User: The target is muconate cycloisomerase from Pseudomonadota.

Target sequence: MQATLHRAALHYGGDLVLHTAASGSVGHLDALYLRLVDANVSAVGEVRINIAYLNGYAADALIDEARAMVKRIDWSRGARALLDDSYATYSAPIRTLIDSALHDLLARQMGVSVARLLGASGDALAYRSNQTLFWSSDDAMLARASRYLERGYTELKLRVGIGAFDDDLRRIDLLRSRFGARATLSVDANGTWRPDDCKTRLAALAMRGVEYVEQPIAAGDWDALRRVARSSPLTLMLDESLQSDADIDTLCGFAGLPVAAHLKLVKLGGIASTVAAGRKLKSAGIPLMIGQMNEGAAATAAALHVCLTLAPRWAELYGADGLIDDPANGIAYRDGEARLMHARGLGIEFDSTISTLSQD

Starting minibinder: GFSDYFEGLDPAEVQKMFYKLQSILEEAIFNPSDDEDDIEEADAQLLAVFREYRDYSSEEFMRALLKEYGYSDEAIDSIIAEYR

Structure prediction before any mutation:
């Protein structure tokens, strides 16, 4: 089979009036693609490479790693044989890239969806998604929340921990005052709280009917996290703490505590590893979120197929919503759901006319 | 990688700084505006975080991060000049 690497800068439309998205005054998603072609079957995987805050990798380092991987692989081997190989020596983002592309290829060759390939028992092509209220002014926050509710999103996650906690509470109170029970509210603290502050803060959020707090304290101190969880009146959703199989095993030991797992393909090395992690956590009685970074349609589709396979209690699939220049097509957003437009493989059509990086 | 910018510094504080910067940068990407006041507000928010973490915010790090997110050289130069 033939393998090619591609890179694109992806931009959202947002509130732009004059179509200035490519001006360079604001950033973009940096997307890396692996395209596979085998006997007239074309497949694609995507990973976002400008997420150094999550994984510590620079985009150029990930590109160099991807080039080295593509050069090393014996592409004369079939999709199933390559999918059964170990990629443990590669970073989680590069494992995600190859794993997604190979799942798309194998599923297309078999004439099924990736979810069906993974053992999903239905023909569902859609999953409900939350939406995030990133840090903004009060007016922008309220306007965005209103638009999300009008589009059928009912689960809103507010980013907190940028300013003072009392301001975070005030902003939650504004959302409650404006929208009442129309929205389920949760918060993401992104590891910004001190353990000693958690008891008071969690109580205040519980009084406001907040559903969960995502990552209240920094990753890496499992003893502190267990202490916070033991007395928490709310579900603690763990994101940053879950980077490896060892982390998944540790969280399984929290059974009976008010914890949940936010799994992302880019953290765990792709579709297969995320499904395996999710099954282990569900067997331990720990509820799941399956989510993503802000990413294009092909990466969103990979996460969506994992949702169709694992049936998580929560999903975060909004990453491709509002992109205006995505070379991958196949995700539609309607009535608070991410929806696959095509039933085979990932359900993605990729514009391979964008520039290649390497086929060495 | 980015870890080179933080040799000898507290990893927990690095993580907190990154998460604050990420929230501001992802907002600017996900909900872009060509309104000059909105752009200035986003830049002011970035500067406030860089200044809060002054011991961690080398000029080389700030430039590398903003370049990774796709900022133009002109926008980066403007932010760095204001930081000083």
């Amino acid at each position: 089979m033939q393998a090619t690497l591609h890179r694109a800068a992806l931009h959202y439309g947002g509130d732009l009036v004059l179509h200035t998205a490519a001006s360079g005054s604001v950033g973009h998603l940096d997307a890396l693609y692996l395209r596979l072609v085998d006997a007239n079957v074309s497949a694609v995987g995507e990973v976002r490479i400008n997420i150094a805050y999550l994984n510590g990798y620079a985009a150029d380092a990930l590109i160099d790693e991807a080039r080295a991987m593509v050069k090393r692989i014996d592409w004369s081997r079939g999709a199933r044989a390559l999918l059964d190989d170990s990629y443990a020596t590669y970073s989680a983002p590069i494992r995600t890239l190859i794993d997604s592309a190979l799942h798309d290829l194998l599923a297309r060759q078999m004439g099924v969806s990736v979810a069906r390939l993974l053992g999903a028992s239905g023909d569902a092509l859609a999953y409900r998604s939350n939406q995030t209220l990133f840090w903004s002014s009060d007016d922008a926050m309220l306007a965005r929340a209103s638009r999300y509710l009008e589009r059928g999103y009912t689960e809103l996650k507010l980013r907190v921990g940028i300013g003072a906690f009392d301001d975070d509470l005030r902003r939650i109170d504004l959302l409650r005052s404006r929208f009442g029970a129309r929205a389920t509210l949760s918060v993401d603290a992104n590891g910004t709280w001190r353990p000693d502050d958690c008891k008071t803060r969690l109580a205040a959020l519980a009084m406001r009917g907040v559903e969960y707090v995502e990552q209240p304290i920094a990753a890496g101190d499992w003893d502190a996290l267990r202490r916070v969880a033991r007395s928490s009146p709310l579900t603690l959703m763990l994101d940053e703490s879950l980077q490896s199989d060892a982390d998944i095993d540790t969280l399984c030991g929290f059974a009976g505590l008010p914890v949940a797992a936010h799994l992302k393909l880019v953290k765990l090395g792709g579709i297969a590893s995320t499904v395996a992690a999710g099954r282990k956590l569900k067997s331990a009685g720990i509820p799941l979120m399956i989510g993503q970074m802000n990413e294009g349609a092909a990466a969103t589709a990979a996460a969506l197929h994992v949702c169709l396979t694992l049936a998580p209690r929560w999903a975060e699939l909004y990453g491709a919503d509002g992109l205006i220049d995505d070379p991958a097509n196949g995700i539609a957003y309607r009535d608070g759901e991410a929806r696959l437009m095509h039933a085979r493989g990932l359900g993605i059509e990729f514009d391979s006319t964008i520039s290649t990086l390497s086929q060495d | 990688g980015f870890s080179d910018y933080f040799e000898g510094l507290d990893p927990a504080e690095v993580q907190k700084m990154f998460y604050k910067l990420q929230s501001i940068l992802e907002e600017a990407i996900f909900n872009p505006s060509d309104d000059e006041d909105d752009i200035e507000e986003a830049d002011a928010q970035l500067l406030a975080v860089f200044r809060e973490y002054r011991d961690y915010s080398s000029e080389e790090f700030m430039r590398a991060l903003l370049k990774e997110y796709g900022y133009s050289d002109e926008a980066i130069d403007s932010i760095i000049a204001e930081y000083r």

Model: Every structure here, and every gain, loss or neutral effect, is a computational estimate rather than a measurement.

User: What does p.Glu27Gly do to the binder's affinity?

Model: It raises predicted affinity and becomes the baseline. In the binder's second helix, Glu27 lies against target Phe134, Trp135 and Ser136 and forms a salt bridge with Arg144. Glycine only grazes Phe134, while neighbouring binder Glu26 gains a hydrogen bond to target Tyr53. Removing the side chain may let the helix settle better.

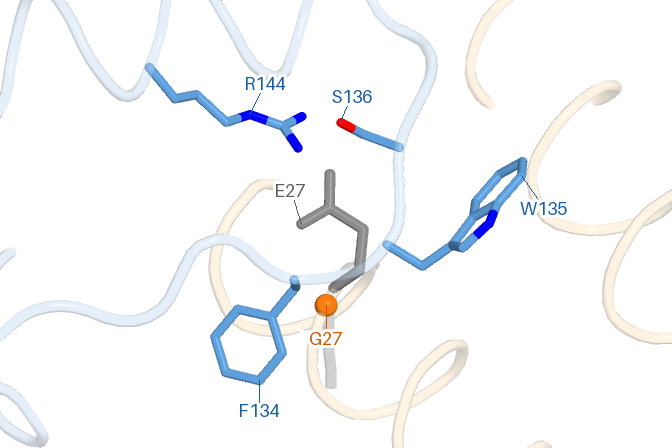
p.Glu27Gly, with the old side chain gray, the new residue orange, and target Phe134, Trp135, Ser136 and Arg144 blue. In every panel, a dashed line is a polar contact in that particular model; the text counts only contacts that most of the models share.

User: Does p.Tyr71Trp make the binder less effective?

Model: No, it is predicted to be about equally effective, so the baseline stays. Either ring at this loop position rests on target Ser25 and Gly27, and the larger one finds no new partner.

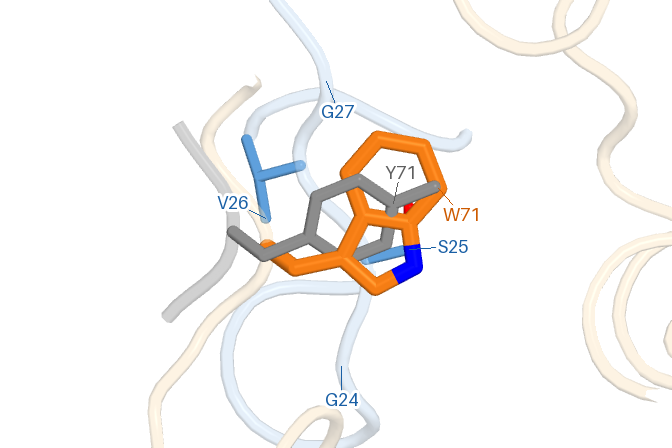
p.Tyr71Trp beside target Ser25 and Gly27.

User: Say we combine p.Lys16Arg, p.Glu26Gly and p.Gln45Asn. Gain, loss or no real change?

Model: A large predicted loss, so none is kept. In the baseline, binder Lys16 touches target Thr192, and binder Gln45 touches target Trp135. Binder Glu26 forms a salt bridge with target Arg48 and hydrogen bonds with Tyr53 and Asn294. The variant cannot be placed reliably on the target. Losing that polar network is a plausible cause, but no substitution is isolated.

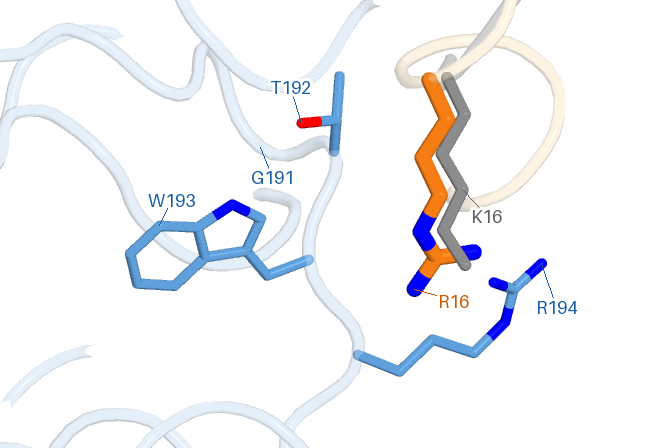
p.Lys16Arg with target Gly191, Thr192, Trp193 and Arg194.

User: Should p.Asp34Tyr go into affinity maturation?

Model: It is optional; predicted binding seems unaffected, and the baseline stays. In a binder loop, Asp34 touches target Leu16 and hydrogen-bonds to Thr20 and the Val17 backbone. Tyrosine instead leans on target Ala21 and Val26, perhaps trading polar contacts for nonpolar ones of similar worth.

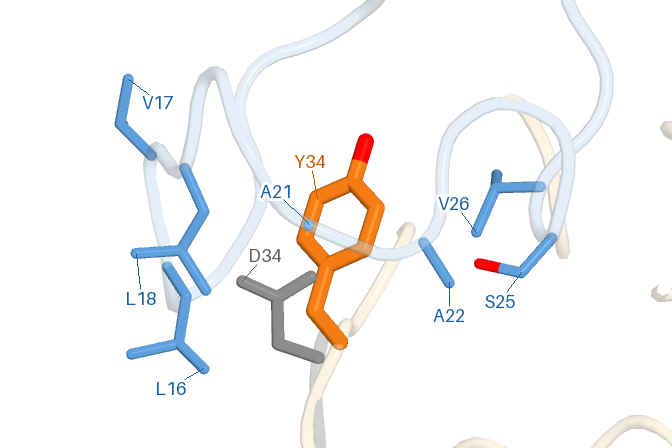
p.Asp34Tyr among target Leu16, Val17, Ala21 and Val26.

User: Is the p.Tyr69Ala variant predicted to bind more strongly?

Model: No, predicted binding is comparable, so Tyr69 remains. This fourth-helix position keeps its backbone hydrogen bond with target His28 but loses its ring contact with Tyr53. Binder Phe2 and Leu65 now reach that target tyrosine, which may compensate.

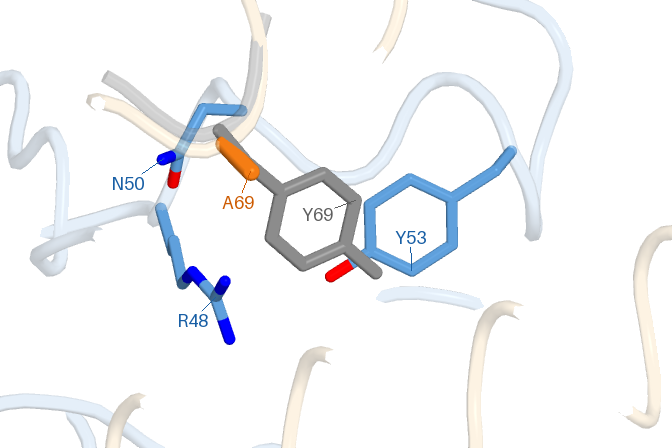
p.Tyr69Ala near target Arg48, Asn50 and Tyr53.

User: Is p.Phe2Asn likely to harm binding?

Model: No, it is predicted to be neutral, and the baseline holds. In the binder's first helix, Phe2 sits against target Ala52, which asparagine only brushes. Binder Glu68 gains a hydrogen bond to that alanine's backbone, possibly offsetting the loss.

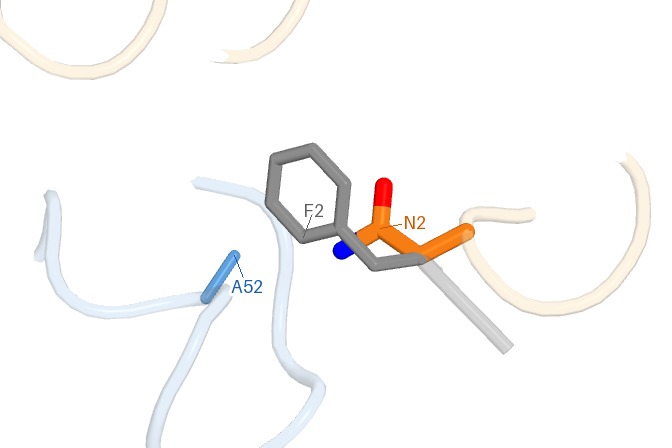
p.Phe2Asn beside target Ala52.

User: What does p.Ala75Leu do to affinity?

Model: Nothing meaningful; predicted affinity holds steady, and Ala75 stays. This residue in the binder's fifth helix skims target Gly24 and Ser25. Leucine still only skims Ser25, so its extra hydrophobic surface seems to go unused.

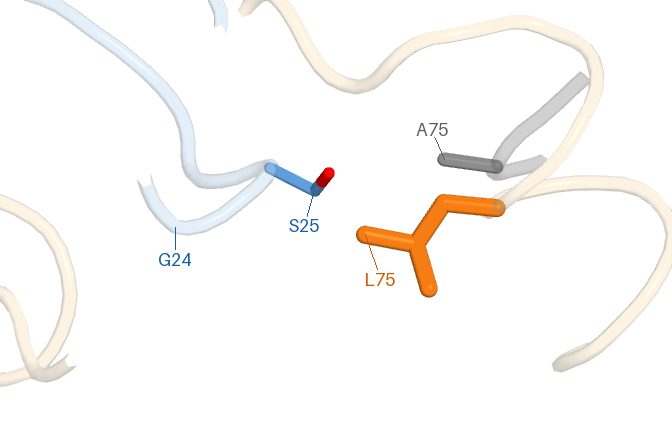
p.Ala75Leu near target Gly24 and Ser25.

User: Does p.Tyr19Asp make the binder less effective?

Model: No, modelled binding is about equal, leaving the baseline unchanged. From the binder's second helix, Tyr19 contacts target Asn190, Gly191 and Glu240. Aspartate keeps the Asn190 contact but brings a negative charge close to Glu240. The contacts do not explain why this is tolerated.

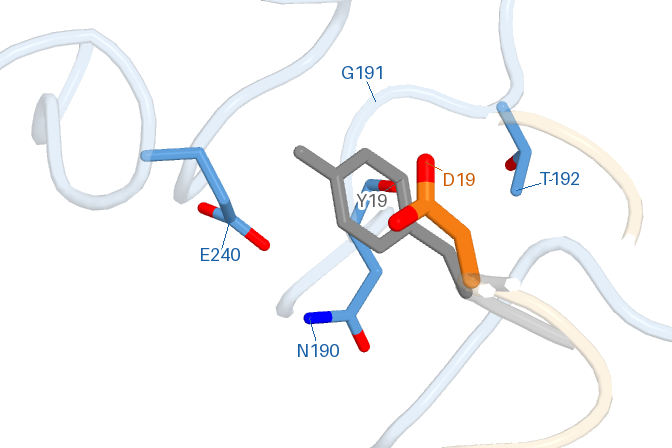
p.Tyr19Asp with target Asn190, Gly191 and Glu240.

User: Say we engineer in p.Gly27Met. Gain, loss or no real change?

Model: A large predicted loss, so glycine stays. Methionine presses against target Phe134, which glycine hardly reaches, while binder Glu68 loses its packing against target Asn50. Since glutamate also fares worse than glycine, a long side chain here may disturb how the binder sits, despite adding local contact.

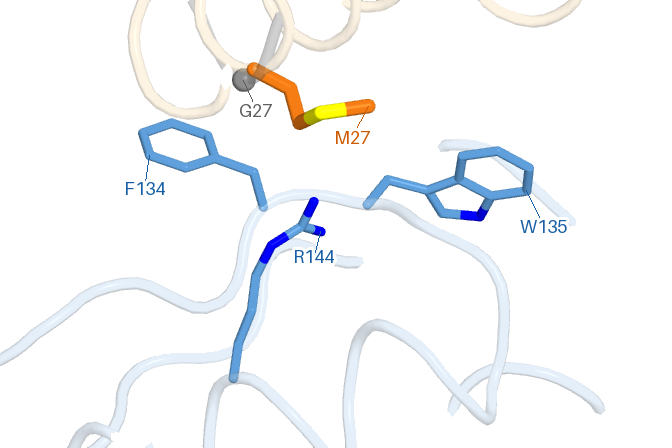
p.Gly27Met beside target Phe134, Trp135 and Arg144.

User: Should p.Pro32Val go into affinity maturation?

Model: It is optional; computed binding seems unaffected, and proline is retained. Binder loop residue Pro32 touches target Tyr12, Gly14 and Leu16 and shares a backbone hydrogen bond with Asp15. Valine contacts target Val26 instead, suggesting the loop has more than one workable position.

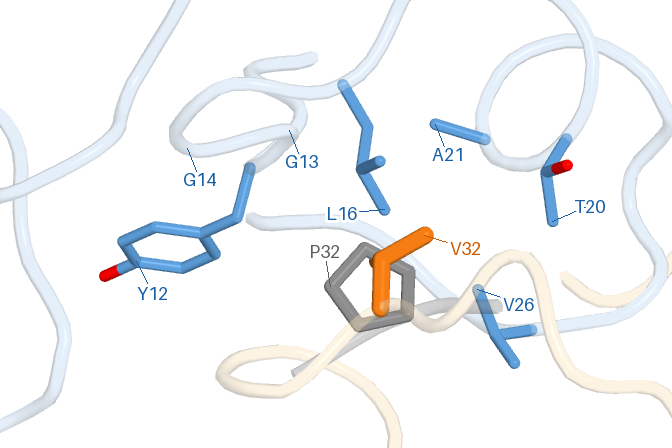
p.Pro32Val among target Tyr12, Gly14, Leu16 and Val26.

User: Is the p.Glu68Leu variant predicted to bind more strongly?

Model: No, it is predicted to bind far more weakly and is dropped. In the binder's fourth helix, Glu68 rests against target Asn50 and hydrogen-bonds to it through its own backbone. With leucine, the binder shifts, leaving this residue only faintly touching target Gly24, Ser25 and Val26. Binder Glu26 also loses its hydrogen bond to target Asn294. A hydrophobic side chain may suit the polar Asn50 site poorly.

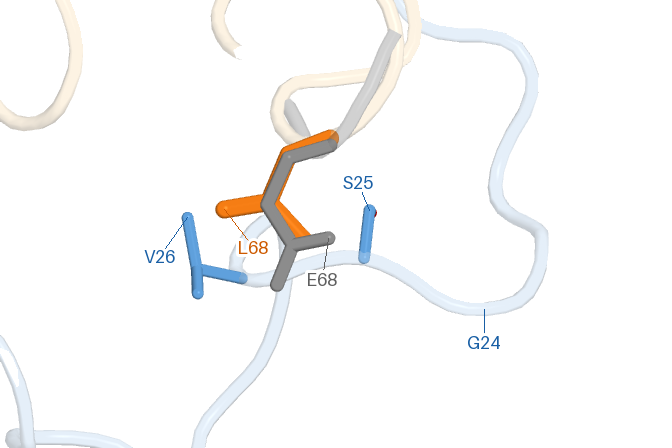
p.Glu68Leu near target Gly24, Ser25 and Val26, with the old binder laid onto the new pose.

User: Is p.Pro32Tyr likely to harm binding?

Model: No, the prediction is neutral, and the baseline stands. Like valine, tyrosine exchanges proline's contacts around target Tyr12 and Leu16 for one with Val26. This binder loop apparently accepts quite different side-chain sizes.

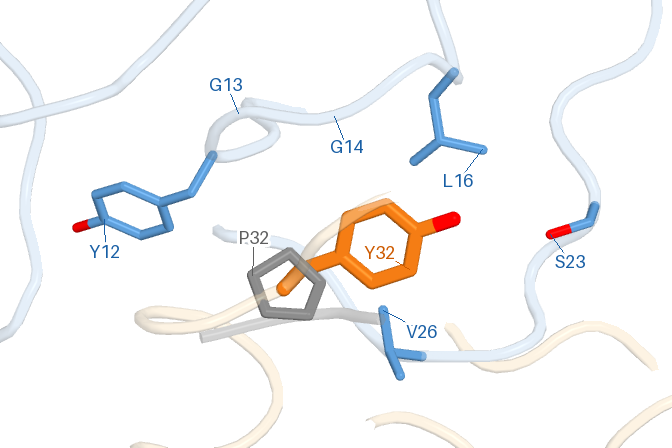
p.Pro32Tyr with target Tyr12, Leu16 and Val26.

User: What do p.Gln15Ser, p.Ser23Ala and p.Glu41Asp together do to affinity?

Model: Nothing meaningful in the prediction, so none carries forward. Binder position 15 loses its contacts with target Ala218 and Ala219, and position 41 its faint touch on target Trp135. Binder Ala23 still meets target Ile162 but lacks serine's hydrogen bond to Arg159. These lost contacts seem dispensable, at least in this combination.

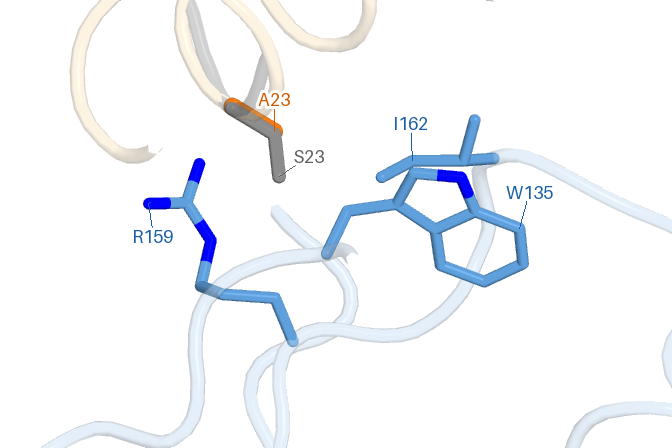
p.Ser23Ala beside target Trp135, Arg159 and Ile162.

User: Does combining p.Glu26Tyr, p.Asp34Phe and p.Tyr71Ser make the binder less effective?

Model: Yes, predicted binding is far weaker, and all three are dropped. Binder Tyr26 touches target Phe134 and Asn294 but lacks glutamate's salt bridge and hydrogen bonds. Binder Phe34 gives up aspartate's hydrogen bonds and only grazes target His19. Binder position 71 moves from target Ser25 and Gly27 to Ala22 and Ser23 as the whole pose shifts. Losing Glu26 is again a suspect, though this round cannot separate the three.

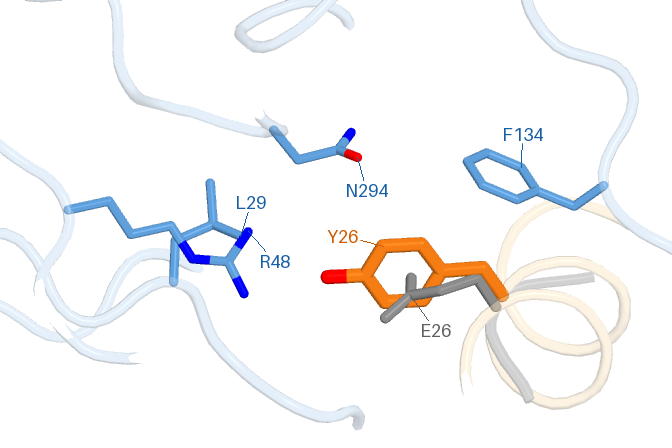
p.Glu26Tyr near target Arg48, Phe134 and Asn294, with the old binder laid onto the new pose.

User: Say we introduce p.Ile29Pro. Gain, loss or no real change?

Model: A predicted loss, so isoleucine stays. In the binder's second helix, Ile29 nestles against target Tyr12, Gly27 and His28. Proline instead touches target Val26, with backbone hydrogen bonding to Val26 and Gly27, while binder Phe30 loses target Phe134 and Tyr318. Proline may distort the helix end and displace its neighbour.

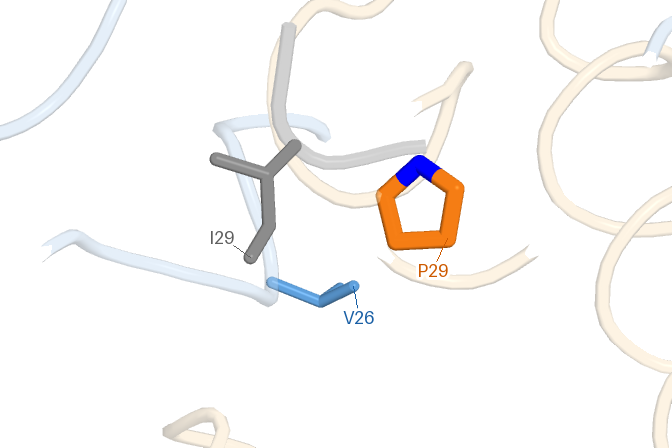
p.Ile29Pro beside target Val26, with the old binder laid onto the new pose.

User: Should p.Phe30Met, p.Glu68Asp and p.Tyr71Trp go into affinity maturation together?

Model: Yes; they boost predicted binding and become the baseline. Each keeps its predecessor's partners. Binder Met30 fits against target Tyr12, Phe134 and Tyr318, binder Asp68 against target Asn50, and binder Trp71 against target Ser25 and Gly27. Elsewhere, binder Phe2 gains contacts with target Gly56 and Ala58. Flexible methionine or the shorter acid may improve the fit, but neither is isolated, and p.Tyr71Trp alone is neutral.

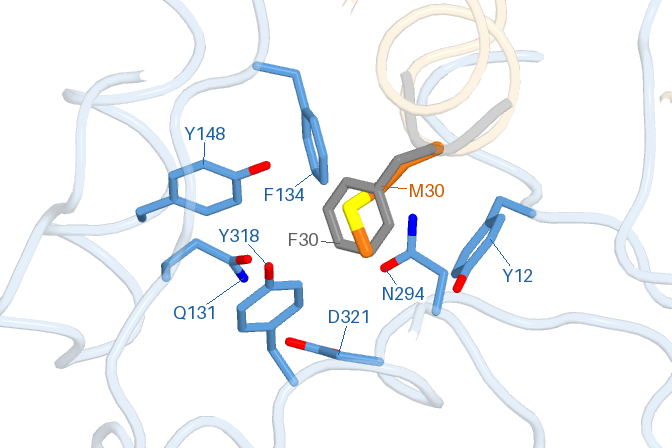
p.Phe30Met among target Tyr12, Phe134 and Tyr318.

User: Which design is best overall?

Model: The one carrying p.Glu27Gly, p.Phe30Met, p.Glu68Asp and p.Tyr71Trp, which is predicted to bind far better than the starting design.

Its sequence: GFSDYFEGLDPAEVQKMFYKLQSILEGAIMNPSDDEDDIEEADAQLLAVFREYRDYSSEEFMRALLKDYGWSDEAIDSIIAEYR

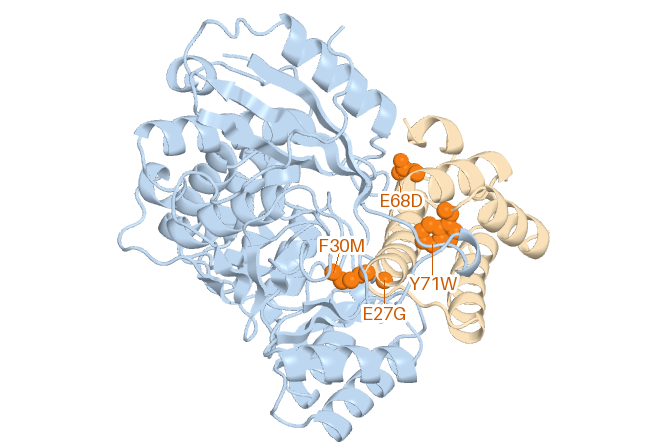
The final complex, with the target pale blue, the binder pale orange, and side chains that differ from the start as orange spheres.

User: What does this target want from a binder?

Model: The predictions favor an interface built around the binder's second helix. Glu26 supplies an acid for target Arg48, Tyr53 and Asn294, although its importance is inferred only from combined substitutions. Binder position 27 does best as glycine among the residues tried. Hydrophobic Ile29 and Met30 then meet the target's aromatic surface, both touching Tyr12 and the methionine also reaching Phe134 and Tyr318.

Beyond that helix, the favored design has an acidic residue at binder position 68, beside target Asn50, and an aromatic one at 71, against target Ser25 and Gly27. Binder positions 2, 19, 32, 34, 69 and 75 tolerate the single substitutions tried without improving.

The predictions argue against long side chains at binder position 27, proline at 29, leucine at 68, and combinations that remove the acid at 26.